# Minibinder mutations against a Bacillaceae ferritin/DPS domain-containing protein

Target sequence: MQNQHLVDFLNQQIANVSVLHVKLQRYHWYAKGPYGYVIEQYTEDLHEQLDDIKKCLGKRVLAIGGRPIAVMSKFLQEATIKEAEADDEDYEVVKTMRHDYSQLAQEIKITGIPLAKRQEDDATAGLLVDILGKLEYEAIRLSKYLIDADR

Starting binder: GLSPAEARRVLARLESSDDPFSRRDIFAIDLLAPDPDDDADLERAVSILLRSKARWRERLARRRR

Predicted starting complex, target first:
């Protein structure tokens, strides 16, 4: 089973999830404002979700004959998700989380799923569809919070 | 802690309000309790929200000292 483009895509998502996990850890510790404790608890839920996603991605890379990325410098090198900036106000943190979840969803939707389908890799396509649904759900919930905050 | 009945009364007050801060409170509860019909999820989410606001109000009061 050979598919270097798909392996590279899955590894990029492992890197993205790894960078995002550290980013959410910062928000867990430092988020402030009226909803700071809400963000603290919500990021704990998101950490569990991202841990599960990362494990599934890693197992899939192995299953299609690839080598999962497991080195911190490689995560930073390969990720498209940017590290946290120094603005920990609750509104700005939610805005950044929504943006990152939307970006991951878009990469999976536009690049990952079509690539898996072109390779006739139904198992990878199914995994990516499942991950997409989870990311879009979180992105929509975060968007609802932001829309009312603008008023 | 907060009883299930108390948590549902808080949510009902927020849902009946047109106040923009009440709507943000509802979405914050939604982030923590995706199933608001589950008493444990709702109780947890409302408790966290109220604690978050209380901790922030206390922090603001300390800054003025």

All structures and outcomes here come from computer prediction, and no binding was measured.

## Binder helix 2 near target Tyr145

Q: What comes of mutating binder serine 16 to alanine, phenylalanine 27 to leucine and aspartate 30 to glutamate?

A: Together they are predicted to be harmless, and the starting design remains the baseline. Leu27 touches target Lys144, Tyr145 and Asp148 as the ring did, Glu30 keeps the backbone hydrogen bond to target Arg141, and position 16 stays off the interface.

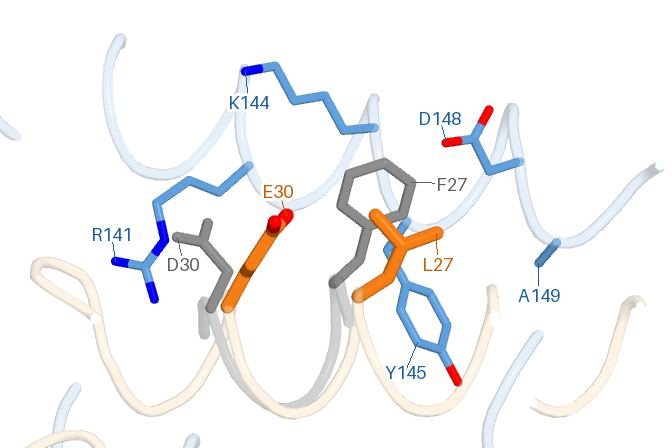
Phenylalanine 27 to leucine and aspartate 30 to glutamate near target Arg141 and Tyr145, with old side chains gray, new ones orange and target residues blue. Throughout, dashed lines are the polar contacts of just the one model drawn; the description keeps to bonds found in a majority of the models.

Q: What about binder phenylalanine 27 to alanine?

A: Predicted affinity increases, and this candidate becomes the baseline. Ala27 retains target Tyr145 but gives up Lys144 and Asp148. A bulky hydrophobic group may suit those charged neighbors poorly, and a methyl may let the helix settle better.

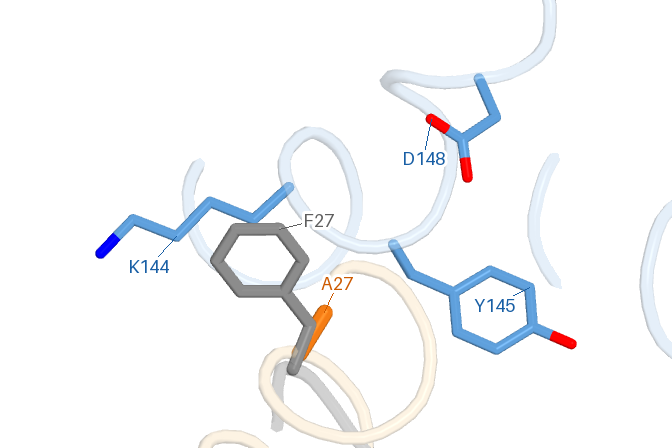
Phenylalanine 27 to alanine, with target Lys144, Tyr145 and Asp148.

## The target's Pro34 loop and nearby helices

Q: How does binder tryptophan 56 to threonine fare?

A: It is predicted to be harmful and is dropped. Trp56 lies against target Gly33 and Pro34; threonine still touches Pro34 and hydrogen-bonds to the Gly33 backbone. That bond apparently cannot replace a broad ring covering the loop.

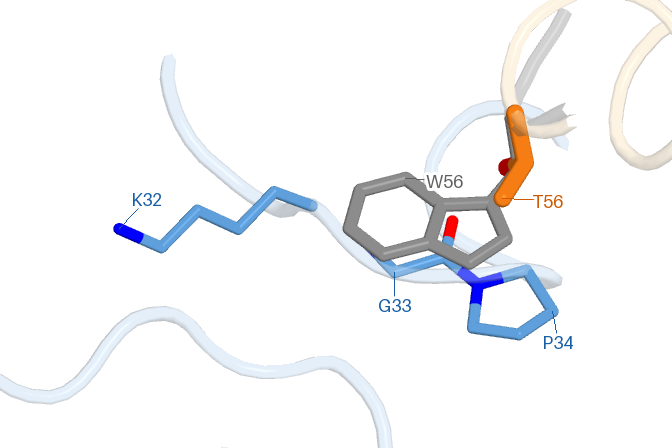
Tryptophan 56 to threonine, with target Gly33 and Pro34.

Q: What follows from binder leucine 31 to arginine?

A: Predicted affinity decreases sharply, with no reliable docking, so the baseline stands. Leu31 nestles among target Tyr42, Arg141 and Leu142. Arginine would bring positive charge into a largely hydrophobic site beside Arg141, a likely mismatch.

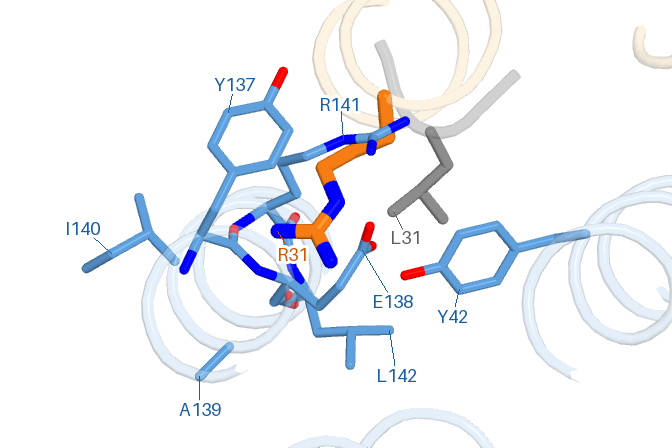
Leucine 31 to arginine, overlaid on the earlier pose near target Tyr42, Arg141 and Leu142.

Q: And binder isoleucine 48 to methionine, in helix 3?

A: This is predicted to be very harmful and is discarded. Ile48 touches target Tyr37, Val38 and Gln41, while methionine misses Val38. Binder Asp30 gains a salt bridge to target Arg141, but binder Leu31, Arg44 and Arg51 lose links to target Leu142, Asp45 and Tyr37, respectively. A long, flexible chain seems to seat the helix poorly.

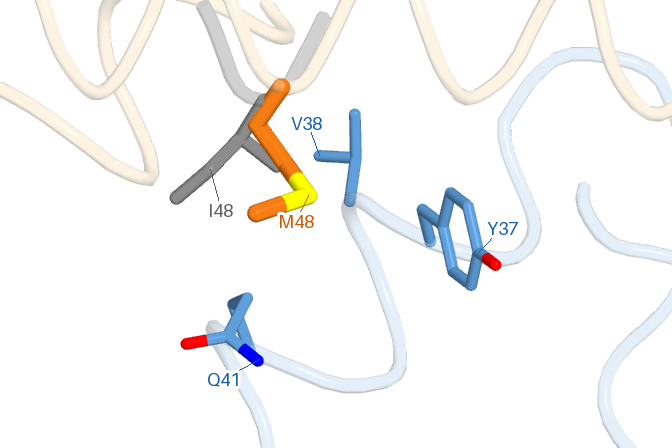
Isoleucine 48 to methionine, with target Tyr37, Val38 and Gln41.

Q: What does binder isoleucine 48 to valine do?

A: Predicted affinity holds steady, and the baseline keeps isoleucine. Valine preserves the contacts with target Tyr37, Val38 and Gln41, suggesting that a compact, branched shape is what fits here.

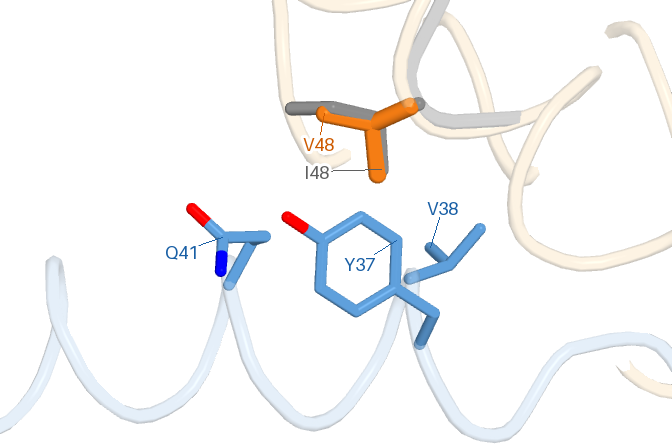
Isoleucine 48 to valine, with target Tyr37, Val38 and Gln41.

Q: What happens with binder arginine 59 to leucine?

A: The mutation is predicted to be harmless but is not adopted. Arg59 only grazes target Lys32, so little is lost when leucine makes no lasting contact. Elsewhere, binder Pro20 picks up target Arg151.

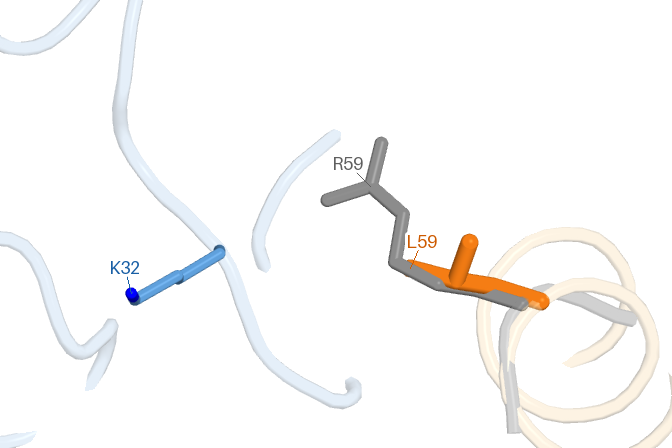
Arginine 59 to leucine, with target Lys32.

## The middle of binder helix 2

Q: How do binder aspartate 30 to glutamate, leucine 31 to valine and leucine 49 to isoleucine combine?

A: Predicted affinity decreases steeply, and the baseline is retained. No dependable complex forms to show what becomes of Leu31's site or Leu49's contact with target Tyr35. Glu30 was tolerated earlier, so suspicion falls on the other mutations; valine may be too short to reach target Tyr42 and Leu142.

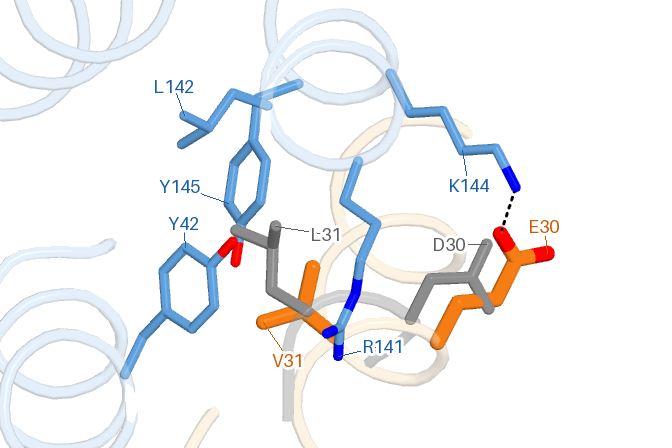
Leucine 31 to valine and aspartate 30 to glutamate, with target Tyr42, Arg141 and Leu142.

Q: What is the effect of binder alanine 28 to tyrosine?

A: It is predicted to be severely harmful and is rejected. Tyrosine keeps alanine's contacts with target Tyr35 and Val38, and also touches and hydrogen-bonds to Tyr145. Despite those additions, the ring probably crowds a spot where the helix lies close to the target.

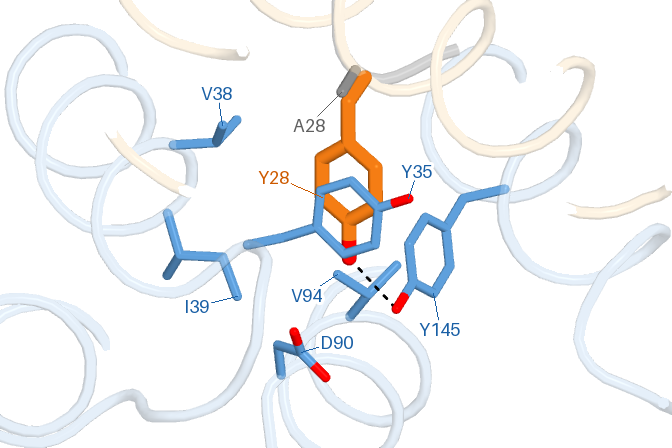
Alanine 28 to tyrosine, with target Tyr35, Val38 and Tyr145.

Q: What about binder proline 20 to arginine, leucine 31 to tryptophan and arginine 59 to glutamine?

A: Predicted affinity is about unchanged, so the baseline stays. Trp31 keeps leucine's partners and extends to target Val38, Val94 and Tyr145, suggesting room for a large hydrophobic group. Position 20 still skims target Asp148, and position 59 leaves Lys32. Binder Asp30 gains a salt bridge to target Arg141, while binder Arg44 loses its own to Asp45.

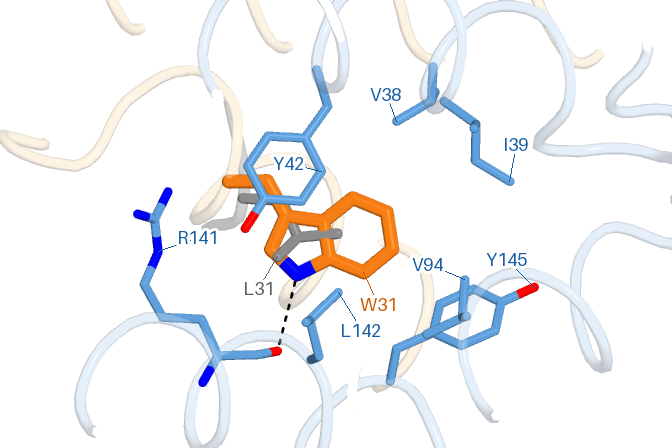
Leucine 31 to tryptophan, with target Val38, Tyr42, Val94, Arg141, Leu142 and Tyr145.

Q: What results from binder alanine 28 to isoleucine, arginine 55 to alanine and tryptophan 56 to methionine?

A: The set is predicted to be very harmful, yields no trustworthy pose and is abandoned. Isoleucine may crowd target Tyr35 and Val38. Arg55's contact with target Tyr37 and salt bridge to Glu40 are also at stake, as is the ring over Pro34, so blame cannot be assigned.

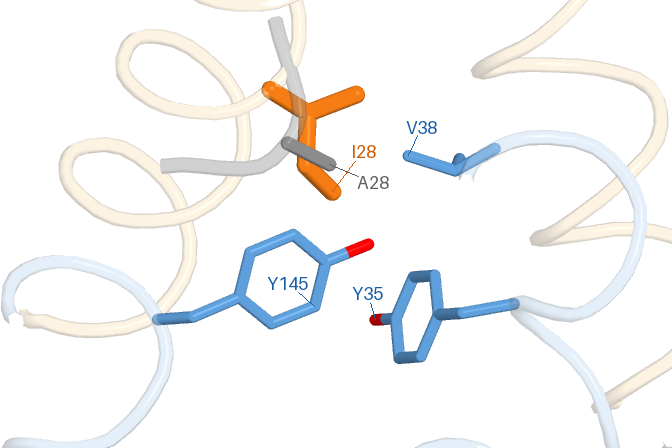
Alanine 28 to isoleucine, with target Tyr35, Val38 and Tyr145.

## Along binder helix 3

Q: How does binder arginine 51 to lysine compare?

A: It is predicted to be harmless, and arginine stays. Lysine still rests against target Tyr37 but lacks arginine's hydrogen bond to it, so that bond appears dispensable.

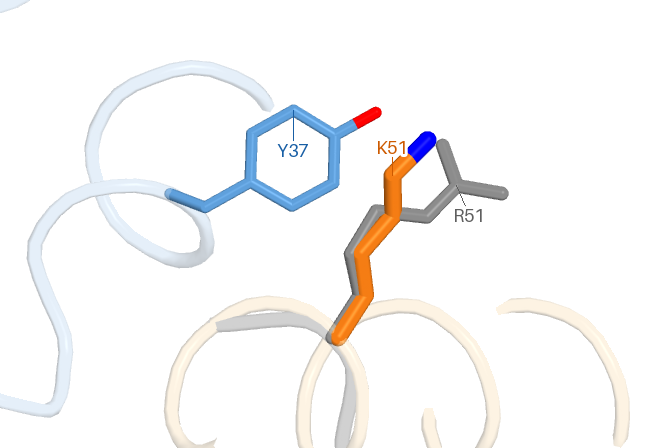
Arginine 51 to lysine, with target Tyr37.

Q: What do binder alanine 45 to glycine, serine 47 to arginine and tryptophan 56 to tyrosine do?

A: They are jointly predicted to be helpful and form the new baseline. Tyr56 covers target Gly33 and Pro34 as tryptophan did, positions 45 and 47 make no persistent target contact before or after, and binder Asp30 gains a salt bridge to target Arg141. That bridge also appeared in candidates that did not improve, so the contacts leave the gain unexplained, and no single mutation earns the credit.

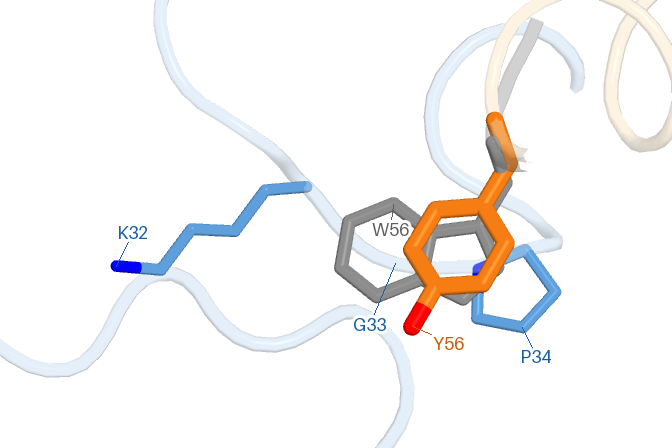
Tryptophan 56 to tyrosine, with target Gly33 and Pro34.

## The binder's loops and adjoining helices

Q: What comes of binder aspartate 19 to serine?

A: Predicted affinity decreases, so Asp19 is kept. Neither side chain engages the target from this loop, and contacts offer no explanation. Aspartate may help stabilize the start of helix 2.

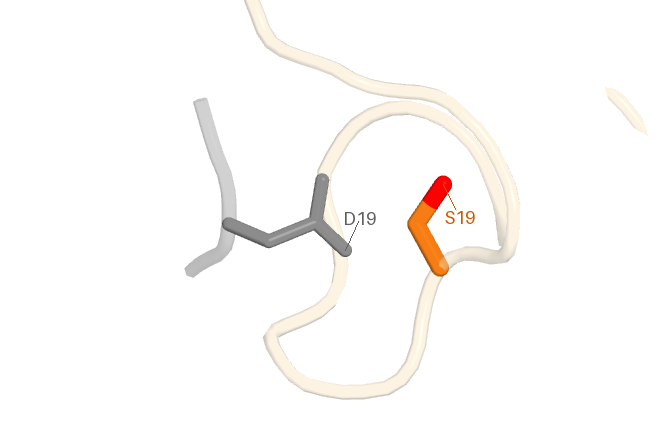
Aspartate 19 to serine, with the old binder overlaid on the new pose and no target residue close enough to draw.

Q: And binder aspartate 19 to serine together with aspartate 38 to asparagine and leucine 49 to valine?

A: Predicted affinity decreases greatly, and none is carried forward. Positions 19 and 38 remain off the interface, while Val49 loses leucine's contact with target Tyr35. The binder shifts, and its Arg23, Arg24 and Ala27 no longer rest against target Asp148, Tyr145 and Lys144, respectively. Ser19 alone did less damage, so the other mutations probably contribute.

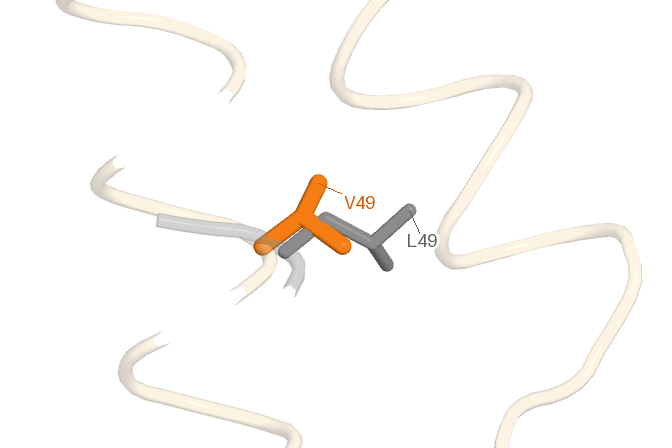
Leucine 49 to valine, with the old binder overlaid on the new pose and no target residue close enough to draw.

Q: What happens with binder alanine 28 to glycine, leucine 31 to isoleucine and arginine 51 to tyrosine?

A: These are predicted to be strongly harmful, with no credible docking, and the baseline holds. Glycine removes the methyl facing target Tyr35 and Val38, isoleucine reshapes the side chain beside Tyr42, and tyrosine replaces the arginine lying on Tyr37. Their effects cannot be separated.

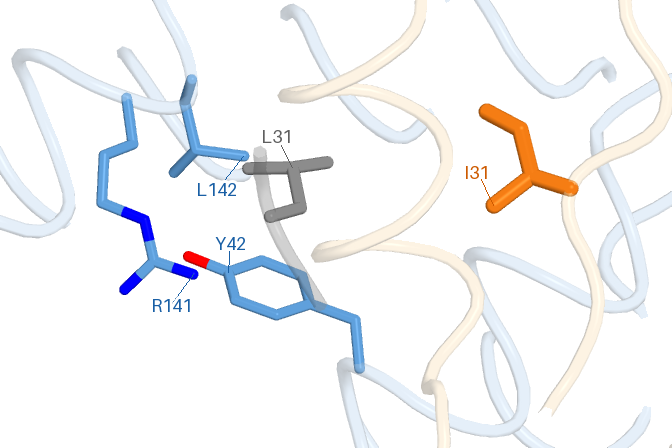
Leucine 31 to isoleucine, overlaid on the earlier pose near target Tyr42, Arg141 and Leu142.

## The whole interface

The best design carries phenylalanine 27 to alanine, alanine 45 to glycine, serine 47 to arginine and tryptophan 56 to tyrosine. Its interface is confidently modelled, with higher predicted affinity than the start.

Final binder: GLSPAEARRVLARLESSDDPFSRRDIAAIDLLAPDPDDDADLERGVRILLRSKARYRERLARRRR

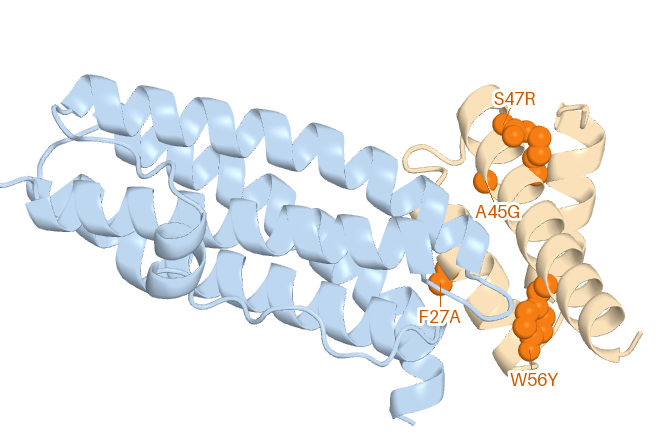
The final complex, with the target pale blue, the binder pale orange and side chains that differ from the start as orange spheres.

The predictions favor alanine at binder positions 27 and 28, against target Tyr145, Tyr35 and Val38. They favor leucine, or possibly tryptophan, at 31 beside target Tyr42 and Leu142, isoleucine or valine at 48 on Val38, and an aromatic ring at 56 over Pro34. Binder Asp19 and Leu49 are best retained.

Binder Ser52 hydrogen-bonds to the target backbone at Pro34 and Gly36 through Val38, binder Leu32 meets Val38, Gln41 and Tyr42, and binder Arg23, Asp30, Arg44 and Arg55 form salt bridges with target Asp148, Arg141, Asp45 and Glu40, respectively, though none of these was tested alone.

The predictions disfavor bulk at binder position 28, arginine at 31, methionine at 48 and threonine at 56. Fit appears to matter more to this target than added contacts.